The target is CtsR, a transcriptional regulator from Bacillaceae that represses heat-shock genes.

Target sequence: MKNISDIIEDYLKQVFQLSENDAVEIRRHEIADRFQCVPSQINYVIKTRFTVEKGYIVESKRGGGGYIRITKIEHEDHLHMLDQMLRLIEGNGCTQASAGHILGRLYEEGALSKRECQILLNLMDRSVLDLPIEQRDILRGRMLQSILQTLKYKM

Starting binder, a helical minibinder of 86 residues: MTPRQREAIRRLREAIERLYRLVKRGAPEAEVKRLLFAIWRYISRSEAEIERDGEDMTEWNRVLMPLTNRIQELDNEMYRQLRRRQ

Predicted starting complex, target first:
């Protein structure tokens, strides 16, 4: 017996397994109708079960039924990974938790040394940035964008 | 947060406490499911209103996440209890 959140997660993963692409677009209301749930629960499932550290990038499109685009982050080469990470932070800023996950992934993939990862984590810590949360997340996003662009062009 | 957002969070915390008590005492599945759906519907309506009115959602999202995590934990606990009884 599974709760609705688990059922939604299983469904979305099944759609990915049947897809020939690394990205899937889904309408939120179709999921709501199918599983008799509400948009906020769908948003919760996506935000908690389809994260970058679990190998996914999620984009939400506004208007027109509320499309959700989920991209599976597959290894291929560092340029593809870096491009996917840049798209993730573009225009939205970056929380401390998200930055930690991205830097950790860069370390796991060999793009950063352990020391580099730790230094960057410390520099991006909320106690160092010491700004209101919105401004802090915007600045952290810009810092991470600069890091990712530097790594991208260091071929 | 706006006054509307603060009031919605307050009511949500109260609803989560009621959900906790139902789960703790082993209330019937139907009763727990009704409250769970009502809670998620309340969140969804609140977010739709906040978005429609163009309010800043930054702090709302930060405060809401641990509350929705708690709701999900209670949902999981109900299903664990049901499995033990069956």
């Amino acid at each position: 017996m599974k709760n609705i959140s688990d059922i939604i997660e299983d469904y979305l993963k099944q759609v990915f397994q049947l897809s020939e692409n690394d990205a899937v677009e889904i309408r939120r209301h179709e999921i709501a109708d199918r599983f008799q749930c509400v948009p906020s629960q769908i948003n919760y499932v996506i935000k908690t079960r389809f994260t970058v550290e679990k190998g996914y990038i999620v984009e939400s499109k506004r208007g027109g039924g509320g499309y959700i685009r989920i991209t599976k982050i597959e290894h291929e080469d560092h340029l593809h990974m870096l491009d996917q990470m840049l798209r993730l932070i573009e225009g939205n800023g970056c929380t401390q938790a998200s930055a930690g996950h991205i830097l950790g992934r860069l370390y796991e993939e060999g793009a950063l040394s352990k020391r580099e990862c730790q230094i960057l984590l410390n520099l991006m810590d909320r106690s160092v940035l010491d700004l209101p949360i919105e401004q802090r997340d915007i600045l952290r996003g810009r810092m991470l964008q600069s890091i990712l662009q530097t790594l991208k062009y260091k071929m | 947060m706006t006054p509307r957002q603060r009031e919605a969070i307050r009511r949500l915390r109260e609803a989560i406490e009621r959900l906790y008590r139902l789960v703790k005492r082993g209330a019937p599945e139907a009763e727990v499911k009704r409250l769970l759906f009502a809670i998620w519907r309340y969140i969804s309506r609140s977010e739709a209103e906040i978005e429609r009115d163009g309010e800043d959602m930054t702090e709302w999202n930060r405060v809401l996440m641990p509350l929705t995590n708690r709701i999900q934990e209670l949902d999981n606990e109900m299903y664990r209890q049901l499995r033990r009884r069956q």

The site has two neighbouring parts. One is the target's N-terminus, where Met1, Lys2 and Asn3 lead into a helix carrying Ile4, Ser5 and Asp6. The other runs from Gln36 and Val38, in a loop, into a helix carrying Pro39, Ser40, Gln41, Tyr44, Lys47, Thr48 and Arg49. The binder's second helix lies against the target's Val38 to Tyr44, and its third helix spans both parts. All structures and binding effects here are computed rather than measured, so they may be mistaken.

The first mutant changes the binder's Arg62 to His, and predicted binding is essentially unchanged. Neither side chain keeps a steady contact with the target, so removing this third-helix charge appears to cost nothing. The starting design remains the running best.

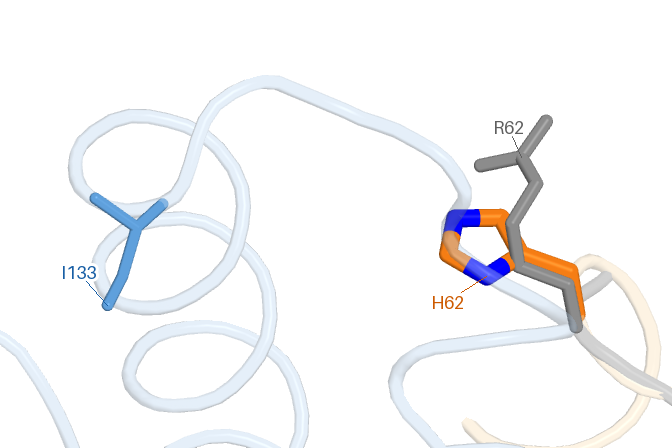
Binder Arg62 to His near target Ile133, with the old side chain in gray, the new one in orange and the target in blue. Only one of the repeated predictions is pictured each time, with dashes for its possible hydrogen bonds; the text goes by what most predictions agree on, which may be fewer bonds.

Mutating the binder's Asp75 to Asn is predicted to destabilize the complex severely. Asp75 packs against the target's Asn3, whereas the mutant cannot be placed on the target with confidence. Asp and Asn are almost the same shape, which suggests that the negative charge matters. It may suit the nearby start of the target's first helix, where exposed backbone NH groups favor an anion. The mutation is dropped.

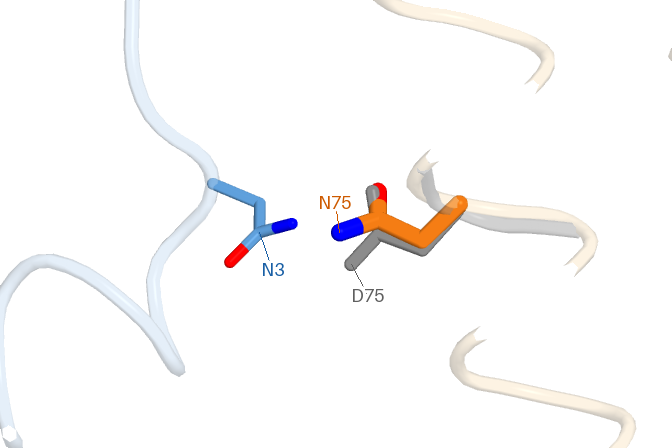
Binder Asp75 to Asn beside target Asn3, with the mutant laid onto the earlier pose.

With the binder's Arg62 changed to Trp, the predicted stability of the complex stays about the same. Even this large ring finds no lasting partner on the target. Position 62 seems to lie outside the working interface, and Arg stays.

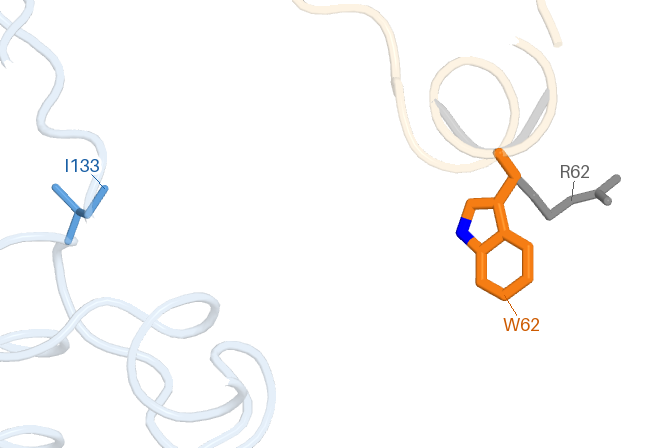
Binder Arg62 to Trp, shown with target Ile133.

Ser44 to Asp, in the binder's second helix, is predicted to strengthen binding. The serine packs on the target's Val38 and hydrogen bonds with Ser40. The aspartate keeps the Val38 contact, packs on Pro39 and Ser40 as well, and hydrogen bonds to both the backbone and side chain of Ser40, although the binder's Ile43 loses touch with that residue. Ser40 sits in the first turn of a target helix, so a likely explanation is that the carboxylate caps it, accepting a hydrogen bond from a free backbone NH. This mutant becomes the running best.

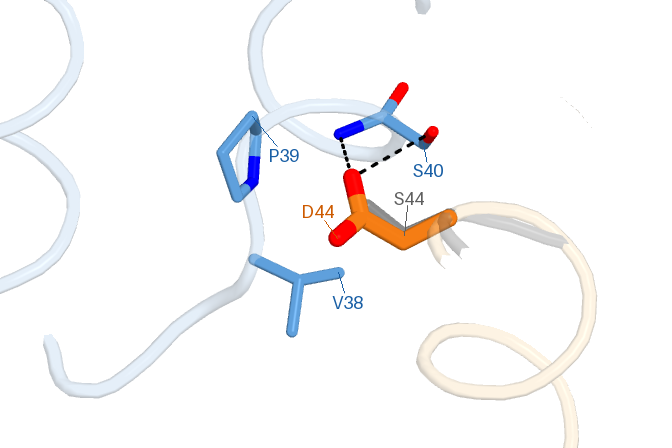
Binder Ser44 to Asp against target Val38, Pro39 and Ser40, with the old binder laid onto the new pose.

Changing the binder's Asn76 to Asp makes little difference to predicted binding. Either residue hydrogen bonds to the target's Asn3, but the aspartate also brings a negative charge close to the target's Asp6, which may cancel any benefit. Asn76 is retained.

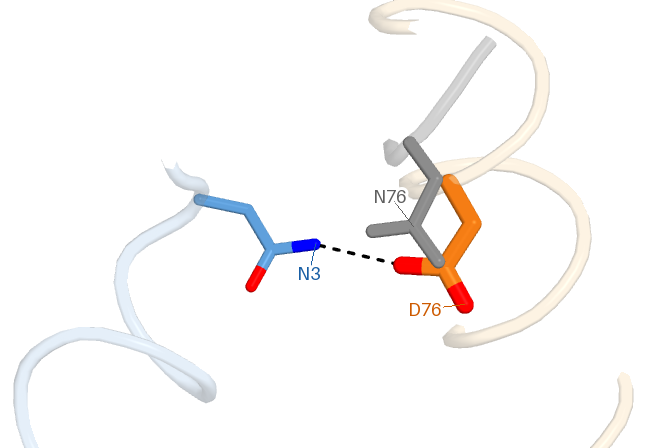
Binder Asn76 to Asp next to target Asn3.

Three mutations in the binder's third helix, Met65 to Phe, Thr68 to Leu and Gln72 to Asp, are together predicted to stabilize the complex. Phe65 keeps the methionine's packing on the target's Lys47 and Thr48 and also reaches Tyr44. Leu68 lies against that tyrosine as the threonine does, but with a wholly nonpolar side chain. Asp72 still packs on Tyr44, exchanges a hydrogen bond to the target's Ser5 for one to Asn3, and forms a salt bridge with Arg49. Elsewhere, the binder's Arg83 gains a hydrogen bond to the backbone of target Met1, and its Phe37 eases away from Val38.

Better burial of the tyrosine and the new charge pair are both plausible contributors, but their shares cannot be separated. All three mutations are carried into the running best.

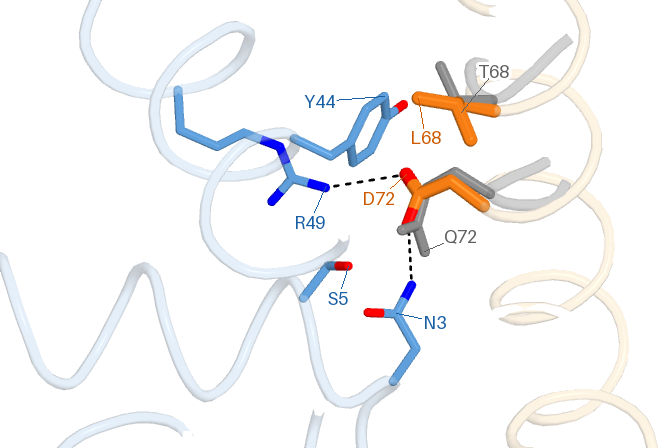
Binder Gln72 to Asp and Thr68 to Leu, with target Asn3, Ser5, Tyr44 and Arg49.

A mutant combining Glu47 to Val, Asn69 to Glu and Asp72 back to Gln in the binder is predicted to weaken binding. Val47 cannot make the glutamate's hydrogen bond to the target's Ser40 and only grazes it. Glu69 likewise gives up a hydrogen bond to the target's Tyr44. Gln72 returns to the target's Ser5 and still packs on Tyr44, but loses the Asn3 bond and the Arg49 salt bridge. Any of these polar losses could be responsible, and the set is not kept.

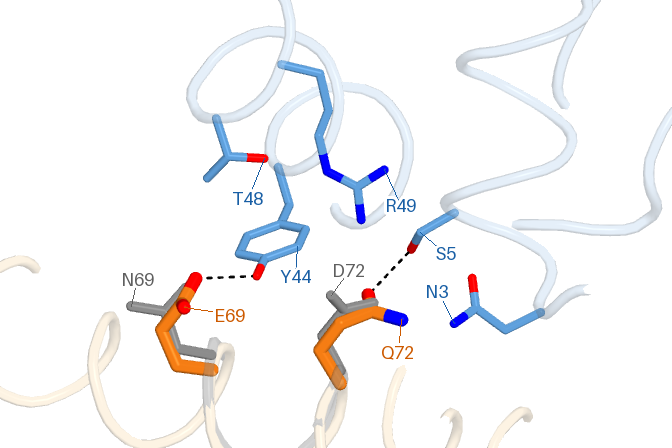
Binder Asp72 to Gln and Asn69 to Glu, with target Asn3, Ser5, Tyr44, Thr48 and Arg49.

Making the binder's Asn61, Asn69 and Asp75 all Glu leaves the complex about as stable in the prediction. Position 61, previously without a steady contact, forms a salt bridge with the target's Lys47. Glu69 hydrogen bonds to target Tyr44 through its own backbone, and Glu75 packs on Asn3 as the aspartate does. The binder's Trp40 picks up target Val38, while its Asp72 leaves Tyr44 and its Tyr79 leaves Asn3. Gains and losses may simply balance, and the running best stands.

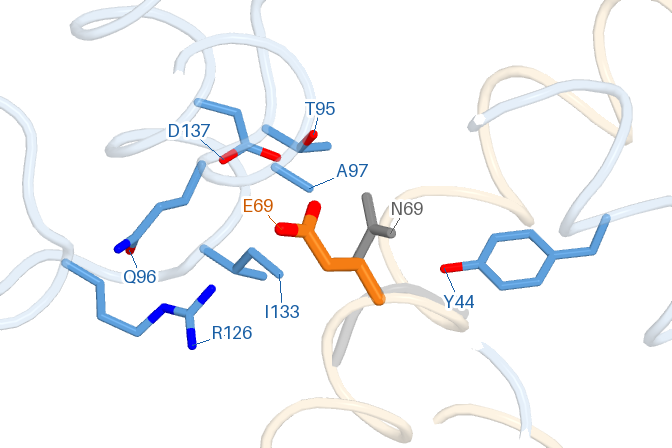
Binder Asn69 to Glu with target Tyr44 and surrounding residues including Gln96 and Ile133, the old binder laid onto the new pose.

Replacing the binder's Trp40 with Leu is predicted to weaken binding drastically. The tryptophan spreads across the target's Ser40, Gln41 and Tyr44, and without it no reliable bound arrangement emerges. Leucine is hydrophobic too, but probably lacks the broad, flat surface needed to cover this stretch of helix. Trp40 stays.

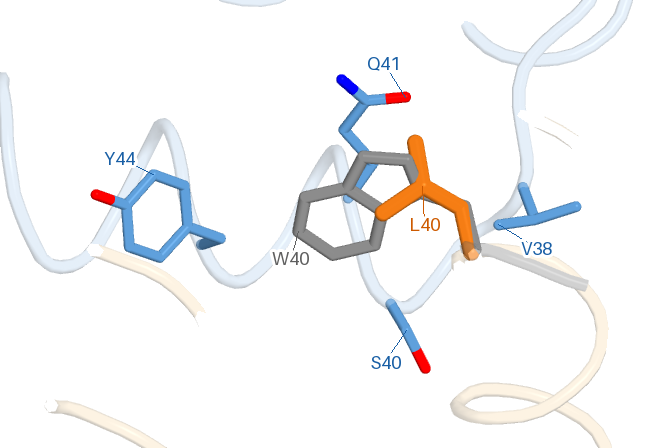
Binder Trp40 to Leu facing target Val38, Ser40, Gln41 and Tyr44, with the mutant laid onto the earlier pose.

The binder mutations Glu47 to Leu, Asp75 to Ile and Tyr79 to Trp are jointly predicted to destabilize the complex greatly. In the running best, Glu47 hydrogen bonds to the target's Ser40, Asp75 rests on Asn3, and Tyr79 covers Met1 through Asn3. The mutant's placement is too uncertain to assign new contacts. Losing the charge at 75 might be enough, given the Asn result, but the other mutations could contribute. None is kept.

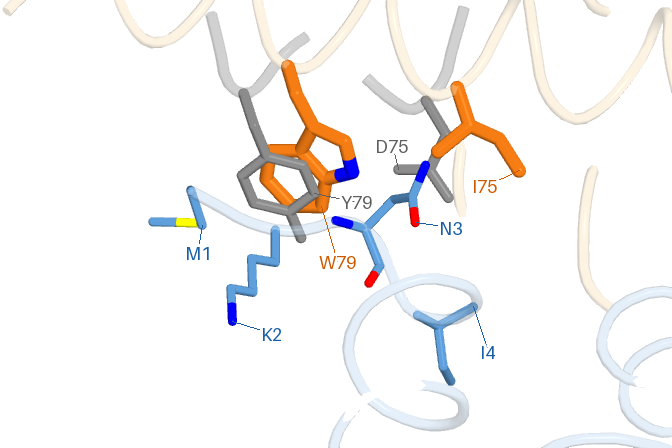
Binder Tyr79 to Trp and Asp75 to Ile, with target Met1, Lys2, Asn3 and Ile4.

On its own, Asp75 to Glu in the binder has no clear effect on predicted binding. The longer side chain still packs on the target's Asn3 and adds a hydrogen bond to the backbone of Ile4, while the backbone of binder Asp72 gains one to Asn3. Set beside the Asn mutant, this suggests that charge matters more than length here. The running best keeps Asp75.

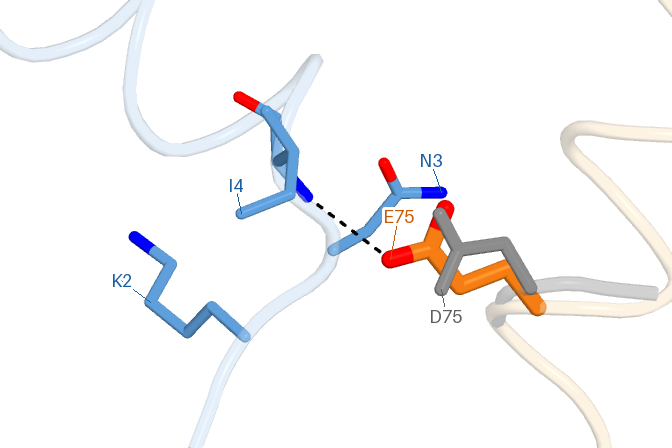
Binder Asp75 to Glu beside target Lys2, Asn3 and Ile4.

Predicted binding also holds level when the binder's Asn61 alone becomes Glu. Neither residue touches the target consistently, so the salt bridge to target Lys47 seen in the earlier combination does not look dependable. The mutation is not carried forward.

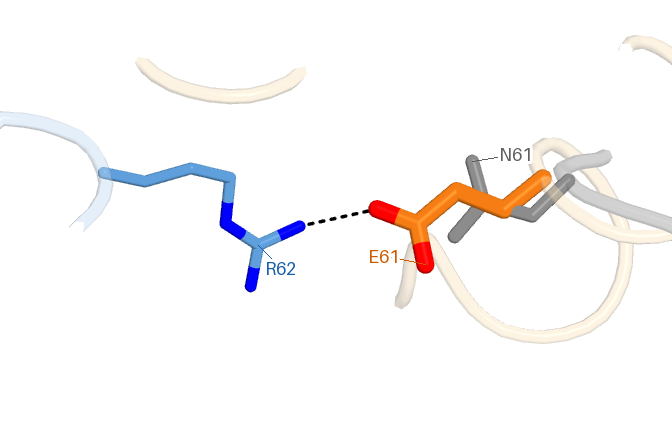
Binder Asn61 to Glu, shown with the target's Arg62.

For the binder's Asp44 to His, the prediction is a sharply destabilized complex. Histidine packs on the target's Val38 and Pro39 but loses the hydrogen bonds to Ser40. Since both Ser and Asp make such bonds, the position seems to need a small hydrogen-bonding group that can tuck against the start of the helix, where a ring fits poorly. Asp44 remains.

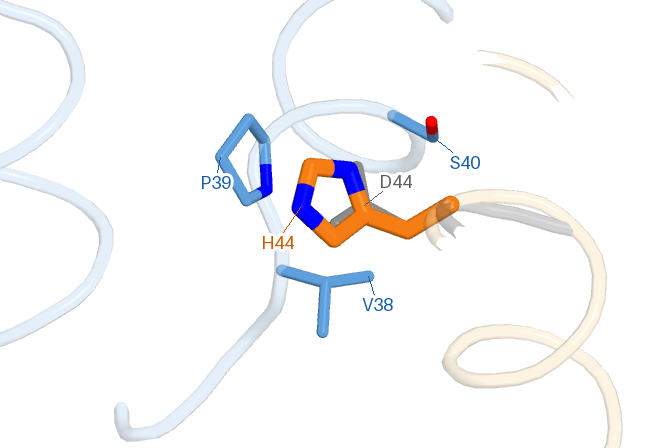
Binder Asp44 to His against target Val38, Pro39 and Ser40.

Phe37 to Ala, Leu68 to Phe and Asp72 to Thr, made together in the binder, are predicted to weaken binding a great deal. Beforehand, Phe37 only brushes the target's Gln36 and Val38, Leu68 packs on Tyr44, and Asp72 links Asn3, Tyr44 and Arg49. The mutant has no trustworthy pose. Threonine cannot form the salt bridge and phenylalanine may crowd the tyrosine, but neither idea is tested separately. The running best is unchanged.

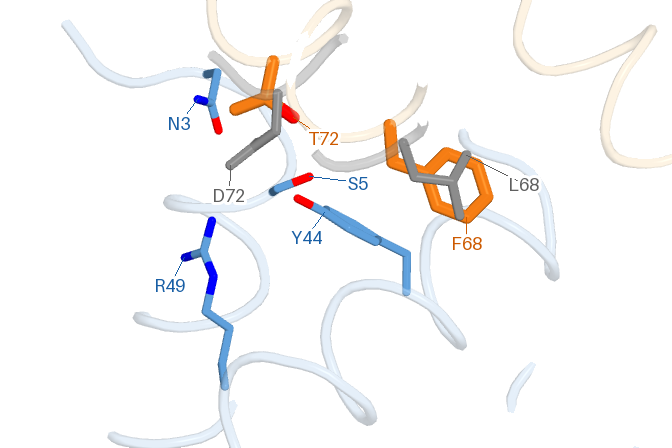
Binder Asp72 to Thr and Leu68 to Phe, with target Asn3, Ser5, Tyr44 and Arg49.

Combining the binder's Asn69 to Glu, Asp75 to Glu and Asn76 to Asp is predicted to neither strengthen nor weaken binding appreciably. Glu69 loses the hydrogen bond to target Tyr44, and Glu75 stays on Asn3. Asp76 bonds to both the backbone and side chain of target Asn3, though again near the like-charged Asp6. The binder's Asp72 shifts its hydrogen bond to Ser5 and leaves Tyr44, Tyr79 slips off Asn3, and Trp40 gains Val38. The hydrogen bond from position 69 thus looks dispensable, at least in this setting. These mutations are not adopted.

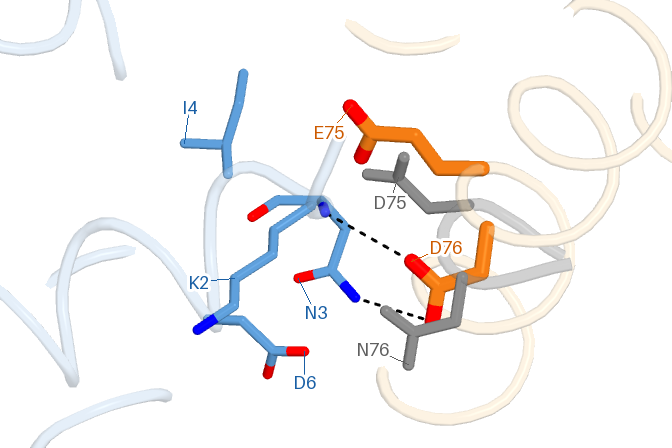
Binder Asn76 to Asp and Asp75 to Glu, with target Lys2, Asn3, Ile4 and Asp6.

Mutating the binder's Glu47 to Leu, Glu51 to Val and Tyr79 to Phe is predicted to destabilize the complex heavily. The binder shifts, and none of the new residues holds a steady contact. Gone are Glu47's hydrogen bond to target Ser40, Glu51's faint contact with target Arg62, Tyr79's packing on Met1 through Asn3, and Arg83's bond to the Met1 backbone. Every mutant with a nonpolar residue at binder position 47 fares worse, but each carries other mutations, so the cause remains open. This set is also dropped.

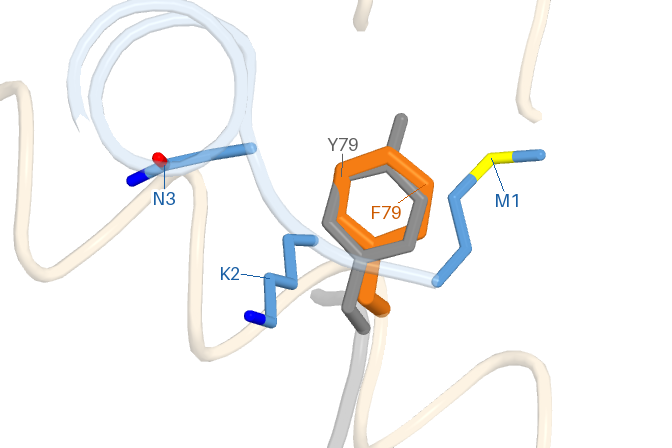
Binder Tyr79 to Phe, with target Met1, Lys2 and Asn3.

The best design overall carries Ser44 to Asp, Met65 to Phe, Thr68 to Leu and Gln72 to Asp. It is predicted to bind far more strongly than the starting binder, and its interface is modelled with confidence.

Final sequence: MTPRQREAIRRLREAIERLYRLVKRGAPEAEVKRLLFAIWRYIDRSEAEIERDGEDMTEWNRVLFPLLNRIDELDNEMYRQLRRRQ

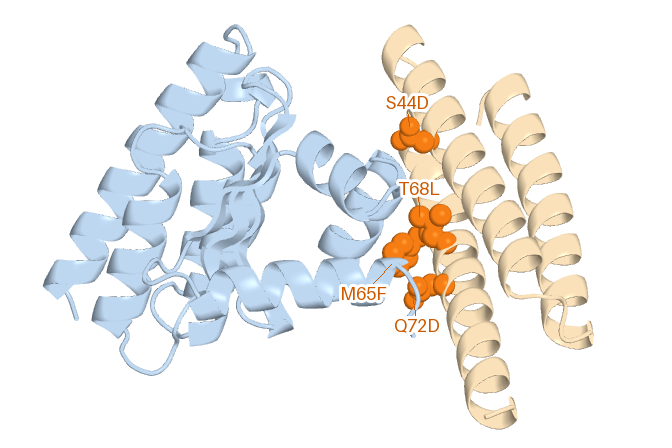
The final complex, with the target in pale blue, the binder in pale orange and the side chains that differ from the start as orange spheres.

The predictions favor a binder that places carboxylates near the starts of two target helices and covers the target's Tyr44 with nonpolar side chains. The clearest preferences are Asp at binder position 44, bonding to target Ser40; Asp or Glu at 75, beside target Asn3; and the broad ring of Trp at 40, across target Ser40, Gln41 and Tyr44. Binder Phe65, Leu68 and Asp72 are favored as a group, packing around the tyrosine and pairing with target Arg49. Binder Glu47 and Tyr79 are worth keeping, although the evidence for them comes only from combined mutations.

The predictions argue against neutralizing binder position 75, putting a bulky residue such as His at 44, shrinking Trp40, or exchanging polar contacts for hydrophobic ones in bulk. The substitutions tried at binder positions 61, 62, 69 and 76 bring no predicted gain.